Antibody Recognition of Bacterial S-Adenosylmethionine Decarboxylase

The target is bacterial S-adenosylmethionine decarboxylase, an enzyme of polyamine biosynthesis. The site spans helices and adjoining loops, where many acidic side chains mingle with hydrophobic ones.

Target sequence: MSYGTELIIDLYKCDESKFTRESIKDWLDELCELIDMEQEDLHFWDYEDVPESEIPYDQPHLIGTSAVQFITTSDIVIHTLEILKEAYINIFTCKDLDSIKAVTFTKDWFGAGQYEYQTIFRGRKSKI

Starting antibody Fv: VH: QVQLQESGPGLVKPSETLSLTCTVSGFSVTSNSNHWVRQAPGKGLEWLGVILTKDTTYYNTPFTSRLTISVDTSKNQFSLKLSSVTAADTAVYYCARTEKWALLHWGQGTLVTVSS VL: EIVLTQSPDFQSVTPKEKVTITCRASQSVDKYLHWYQQKPDQSPKLLIKHASQLESGIPSRFSGSGSGTDFTLTINSLEAEDAATYYCQQWQGLLLTFGQGTKLEIK

Co-folded model of the target and the binder:
């Protein structure tokens, strides 16, 4: 039996107004209720407290907001890229996961014009 | 105990807006997703739409232009507005609440008749 | 849109007999298929969730099976109080649908 599932979601042509900490938190709150995941700590990383002159605007792949939502059964990670209008999401869990609900809700929330996803099973099967 | 109760006018004139409210008891209206379902006389169940816990809504395709579902947390209620009604909108209207992706809790239903 | 088609539309059955109702989805709904009972002039009542999980308080004569596109509700020894209309329902993704219903009458 494998440990669990990792759902990988790549979003393109997004609505970057949804890349705020508040919007990401609201997305996580509704997503976790929708897919029956119990939330633990939530941590953000972005340039909120960084002096303007130190923000690397010439490197679009570095400009955005990242978050890790711990859940009782592993974690959810998101990296938003405001200039590129892209978002990259991992949902890693040992519980059953309704991937279609998660993908459809997530692409709708961020207004994605294009998206891709895949599911990877994690861990080796137990010898019985 | 969770209880849901529909309220609103039982008679609505054609072309007007049908407006119903569901009062939730025992739990917060925002703790779970909430649905509206209707049943025309002698017919089957028809899902109208859902409001999720952060106010995101999804509507059944035929109703996307006419239907609004909203929540009032201060009154622990969620509501239905269906505009431009016709006789085809005559039905018993149910509110329902999700648990584990199934509709576990239902109101008693309220008959709304669309007639001039 | 995922269409759920139930069979049969109507069934008249003698008490104590076994009843089988089927639900076919137009595309896979995995295990996210649920069954409801509705008696005349009453709200629907959840019987079975996730294809096969009996809801608390529902008699053990009710059972469900299936996954993907083909699902079955079984009543192993029909009681008079089981006269009702039965609906399947799916909510995979974000648009929910019901089957058209199956009416059971008891002789």

All structures here are computed, so every effect on binding is a prediction rather than a measurement. Antibody residues carry HC (heavy chain) or LC (light chain) and are numbered sequentially along each chain; unprefixed residues belong to the target.

Initially, HC Leu52 and LC Leu94 rest against Phe105, while HC Lys54 forms salt bridges with Asp26 and Asp29. Each candidate is built from and compared with the baseline, the best design so far.

1. HC T53V, HC Y58G and LC Y32E together are predicted to weaken binding. In the baseline, HC Thr53 contacts Glu30 and Glu33, HC Tyr58 hydrogen-bonds to Asp108, and LC Tyr32 lies against Asp98. The candidate cannot be placed reliably, but losing two aromatic rings and bringing a carboxylate toward Asp98 are plausible costs.

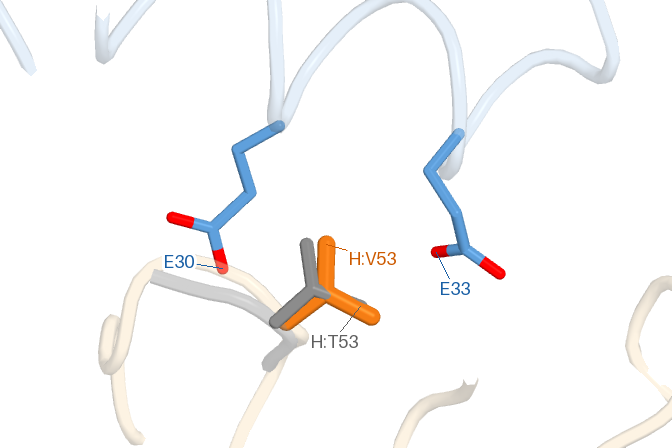
HC T53V overlaid on the baseline pose near Glu30 and Glu33, with the old side chain gray, the new one orange and target residues blue. Throughout, dashed lines are the polar contacts of just the one model drawn; the discussion ignores those that don't recur across predictions.

2. With HC T56V and LC W91N, the modelled interface improves. HC Thr56 only grazes Phe105 and Trp109, whereas valine packs against both, possibly benefiting from its nonpolar surface. LC Asn91 loses the tryptophan's backbone hydrogen bond to Lys101, and HC Trp101 and LC Gly93 also release that lysine. HC Thr53 gains a hydrogen bond to Glu30. Both substitutions are kept, though their effects cannot be separated.

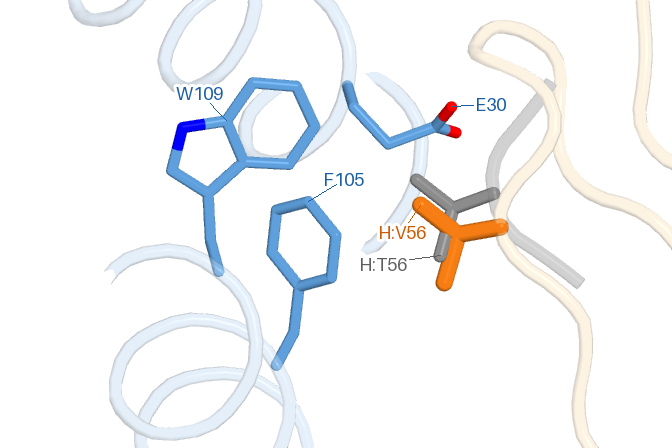
HC T56V beside Glu30, Phe105 and Trp109.

3. Combining HC D55G, HC W101E and LC D30E is expected to enhance affinity. HC Glu101 gives up tryptophan's hydrogen bond to Asp36 but packs against Ile35 and Asp36 and forms a salt bridge with Lys101. That pairing may offset repulsion from Asp36 and Asp98. The other two positions make no lasting contact before or after, while HC Ser33 gains a hydrogen bond to Glu33. All three substitutions enter the baseline.

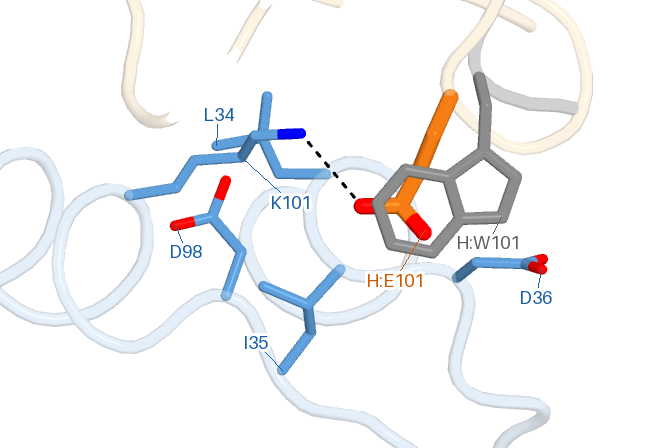
HC W101E among Leu34, Ile35, Asp36, Asp98 and Lys101.

4. HC L52G with LC Y32N is predicted to destabilize the complex severely. HC Leu52 nestles against Glu30, Leu34 and Phe105, and LC Tyr32 hydrogen-bonds to the backbone of Leu97 and Asp98. No dependable pose emerges; glycine presumably leaves a cavity, and asparagine may lack tyrosine's reach.

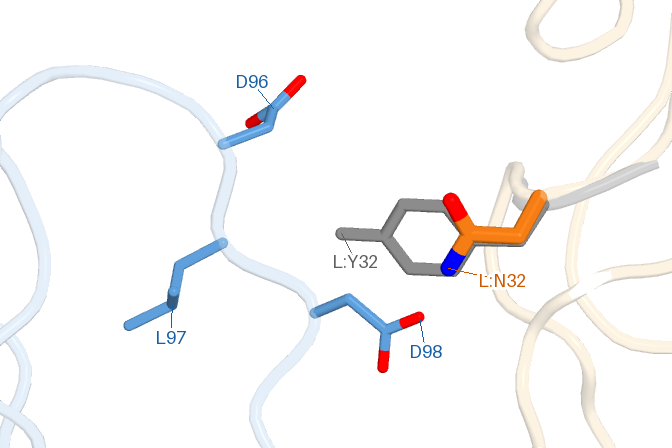
LC Y32N superposed on the baseline pose, with Asp96, Leu97 and Asp98.

5. The candidate bearing HC L52I, LC K31S and LC L94I is predicted to bind far more weakly. Both original leucines contact Leu34 and Phe105, and LC Lys31 pairs with Asp96. The new arrangement is uncertain, but serine cannot preserve that salt bridge, and isoleucine's branch near the backbone may spoil the packing.

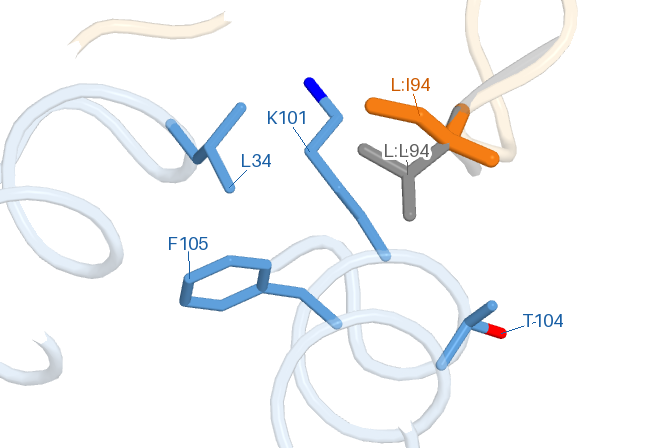
LC L94I on the baseline pose, near Leu34, Lys101, Thr104 and Phe105.

6. HC L52Y and LC G93E are expected to reduce affinity sharply. No trustworthy pose results. Tyrosine may be too large for leucine's place beside Leu34 and Phe105. LC Gly93 makes a backbone hydrogen bond with Asp98, so glutamate there could bring like charges together.

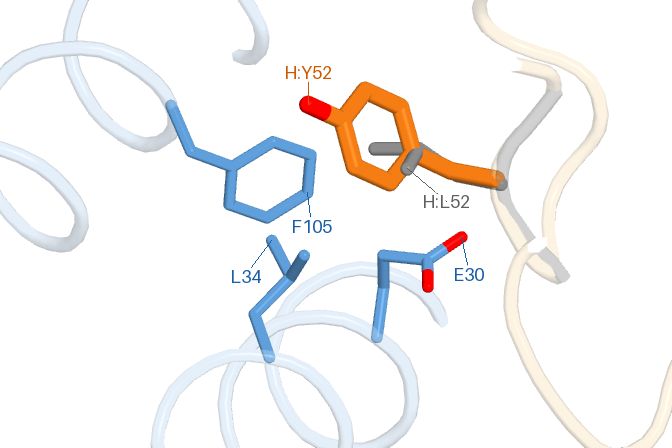
HC L52Y overlaid on the baseline pose, with Glu30, Leu34 and Phe105.

7. With HC N32D, HC S33G and HC K54R, the modelled interface deteriorates greatly. In the baseline, HC Asn32 brushes Glu33, HC Ser33 hydrogen-bonds to it, and HC Lys54 bridges Asp26 and Asp29. The new contacts are unresolved. Aspartate may repel Glu33, glycine removes a hydroxyl, and arginine keeps the positive charge but alters its geometry.

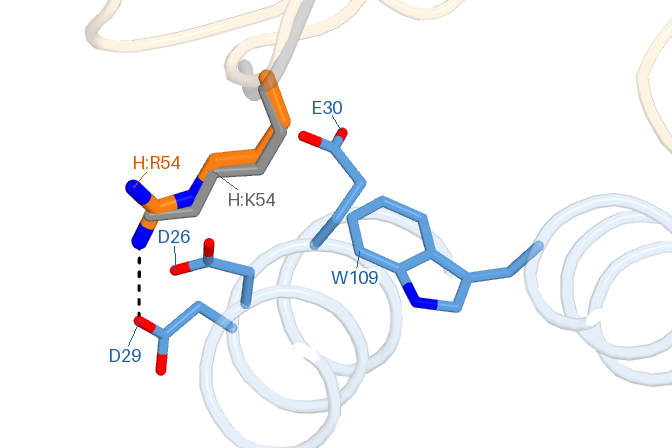
HC K54R with Asp26, Asp29, Glu30 and Trp109.

8. HC L52M plus LC G93W is predicted to impair binding severely. Methionine retains leucine's three packing partners, while LC Trp93 trades the backbone hydrogen bond with Asp98 for contact with Ile100. Elsewhere, HC Lys54 approaches the like-charged Lys25, and HC Thr53 stops packing against Glu30. These shifts do not clearly explain so large a loss.

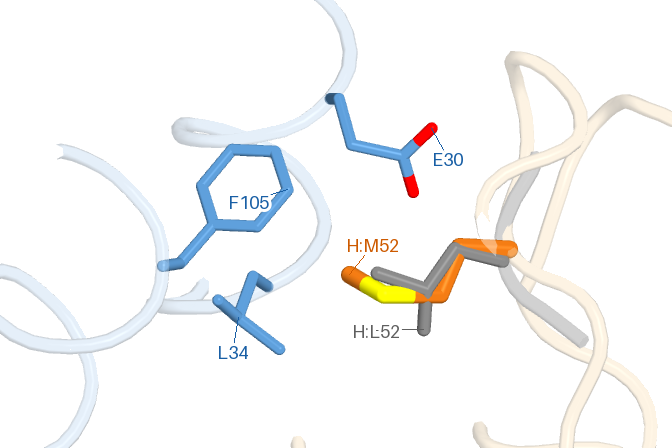
HC L52M against Glu30, Leu34 and Phe105.

9. Pairing HC L52F with LC G93Y is expected to reduce affinity greatly. Aromatic rings replace the leucine beside Phe105 and the glycine beside Asp98. Crowding at either position is plausible, although the candidate has no reliable pose to confirm it.

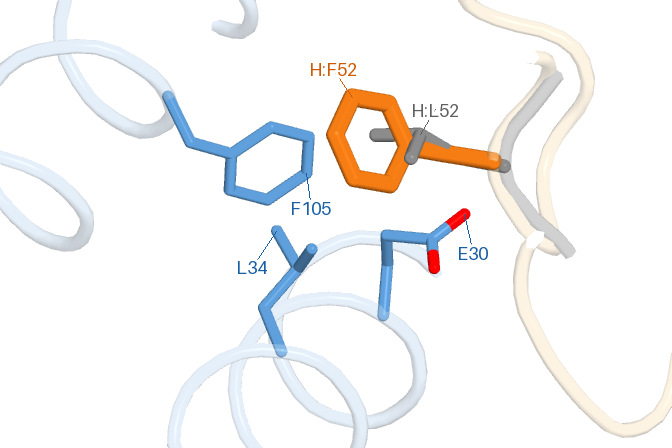
HC L52F superposed on the baseline pose, beside Glu30, Leu34 and Phe105.

10. HC S33R and HC V56I are predicted to destabilize the complex strongly. HC Ser33 hydrogen-bonds to Glu33, and HC Val56 leans on Trp109. The replacements seem chemically suited to those partners, yet no convincing pose forms, perhaps because there is too little room for one or both.

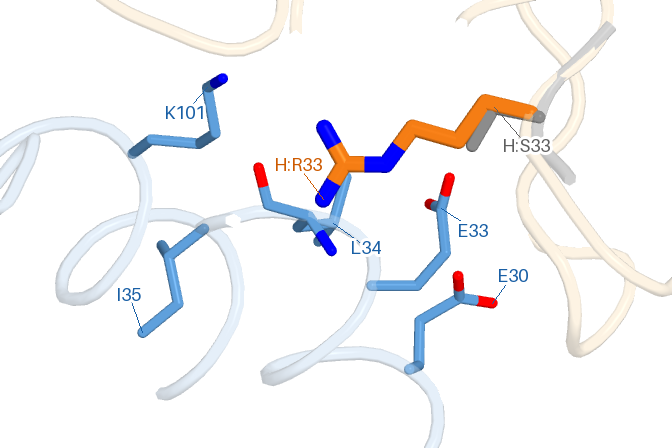
HC S33R on the baseline pose, with Glu30, Glu33, Leu34, Ile35 and Lys101.

11. HC V56T with LC L94M is predicted to strengthen binding. The restored threonine exchanges packing on Trp109 for backbone and side-chain hydrogen bonds to Glu30. HC Gly55 also bonds to Glu30, as HC Thr53 lets go of it. LC Met94 keeps Leu34, Lys101 and Thr104 as partners but loses Phe105. Both substitutions are carried forward. Since candidate 2 includes the opposite exchange at HC position 56, neither threonine nor valine is shown to be superior.

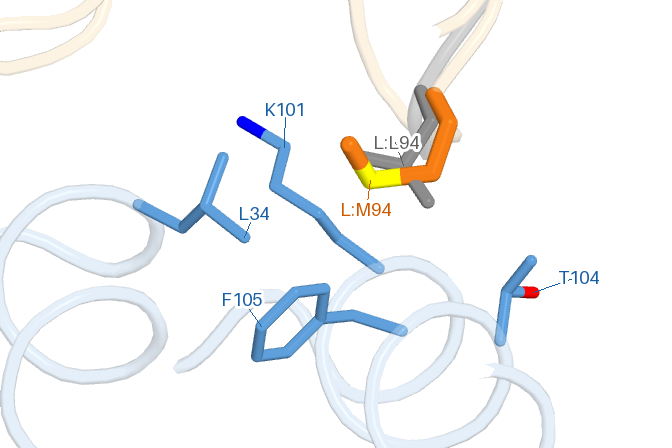
LC L94M near Leu34, Lys101, Thr104 and Phe105.

12. With HC S31Y and HC T53A, the modelled interface deteriorates sharply. HC Tyr31, like the serine, scarcely reaches Glu33. HC Ala53 gains a backbone hydrogen bond to Glu30 but loses threonine's packing against Glu33. HC Ser33 also loses its backbone bond to Glu33, and HC Lys54 its packing on Asp29. These losses may outweigh new contacts, including a bond from HC Asn32 to Glu33.

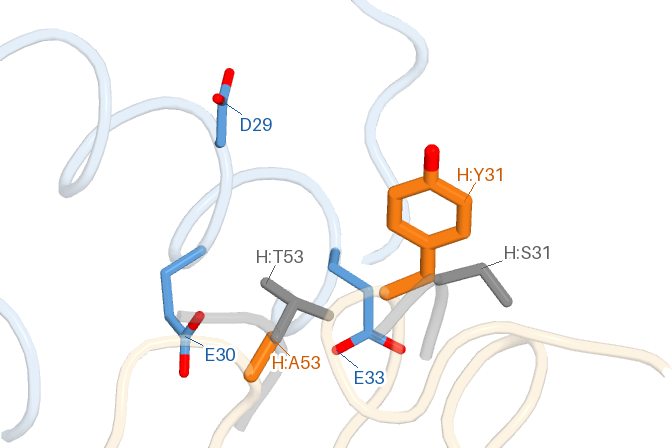
HC T53A and HC S31Y with Asp29, Glu30 and Glu33.

13. HC T53L and LC Q92L are predicted to weaken binding greatly. The leucines preserve packing against Glu33 and Ile100 respectively, and backbone hydrogen bonds appear from HC Leu53 to Glu30 and from LC Gly93 to Asp98. The contacts leave this outcome unexplained.

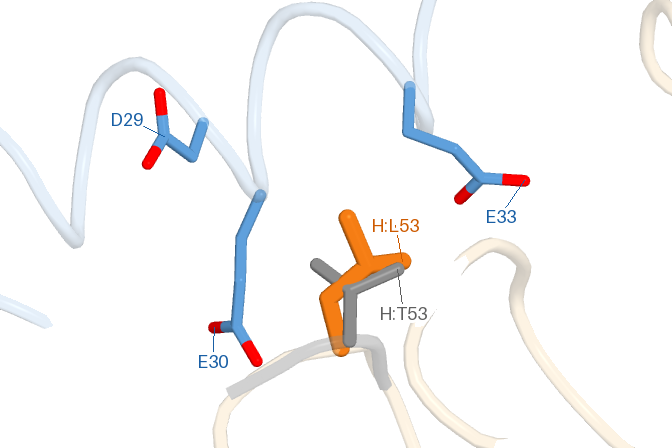
HC T53L beside Asp29, Glu30 and Glu33.

14. Together, HC S33N, HC L52K and LC M94V are predicted to impair binding severely. Without a credible pose, the causes remain inferences. Asparagine may disturb serine's bonds to Glu33, lysine puts charge beside Leu34 and Phe105, and valine may be too short to replace methionine against Lys101 and Thr104.

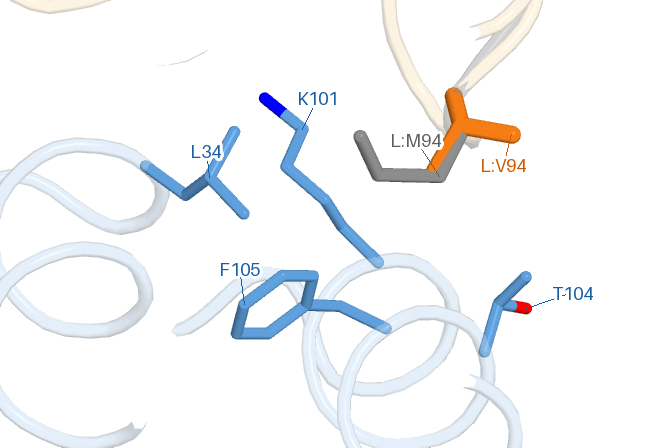
LC M94V overlaid on the baseline pose, with Leu34, Lys101, Thr104 and Phe105.

Candidate 11 is the best overall and is predicted to bind far better than the starting design. Its net substitutions are HC D55G, HC W101E, LC D30E, LC W91N and LC L94M, and its interface is modelled with confidence.

Final antibody Fv: VH: QVQLQESGPGLVKPSETLSLTCTVSGFSVTSNSNHWVRQAPGKGLEWLGVILTKGTTYYNTPFTSRLTISVDTSKNQFSLKLSSVTAADTAVYYCARTEKEALLHWGQGTLVTVSS VL: EIVLTQSPDFQSVTPKEKVTITCRASQSVEKYLHWYQQKPDQSPKLLIKHASQLESGIPSRFSGSGSGTDFTLTINSLEAEDAATYYCQQNQGMLLTFGQGTKLEIK

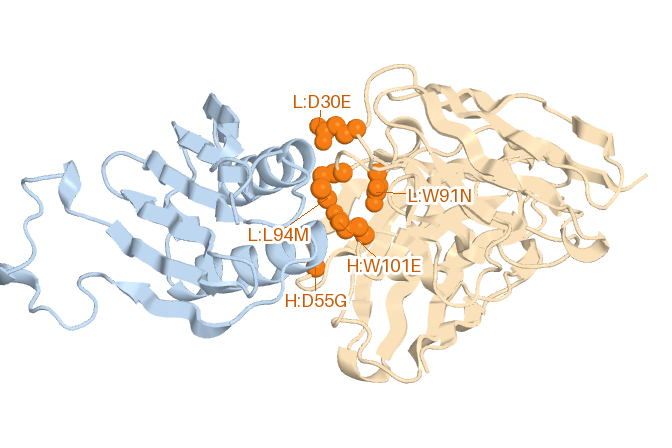
The final complex, with the target pale blue, the antibody pale orange and side chains that differ from the start as orange spheres.

Against Leu34 and its neighbors, the predictions favor nonpolar packing by HC Leu52 and LC Met94. Around Glu30 and Glu33, they favor small residues: HC Ser33, HC Gly55 and HC Thr56 for hydrogen bonds, and HC Thr53 for packing. Complementary charges pair HC Lys54 with Asp26 and Asp29, LC Lys31 with Asp96, and HC Glu101 with Lys101. HC Tyr58 and LC Tyr32 supply both packing and hydrogen bonds, at Asp108 and Asp98 respectively.

The predictions disfavor replacing HC Leu52, HC Ser33, HC Thr53 or LC Tyr32, enlarging LC Gly93, or placing a beta-branched residue at LC position 94. Each such change is tested only alongside others, so these cautions apply most firmly to the combinations described.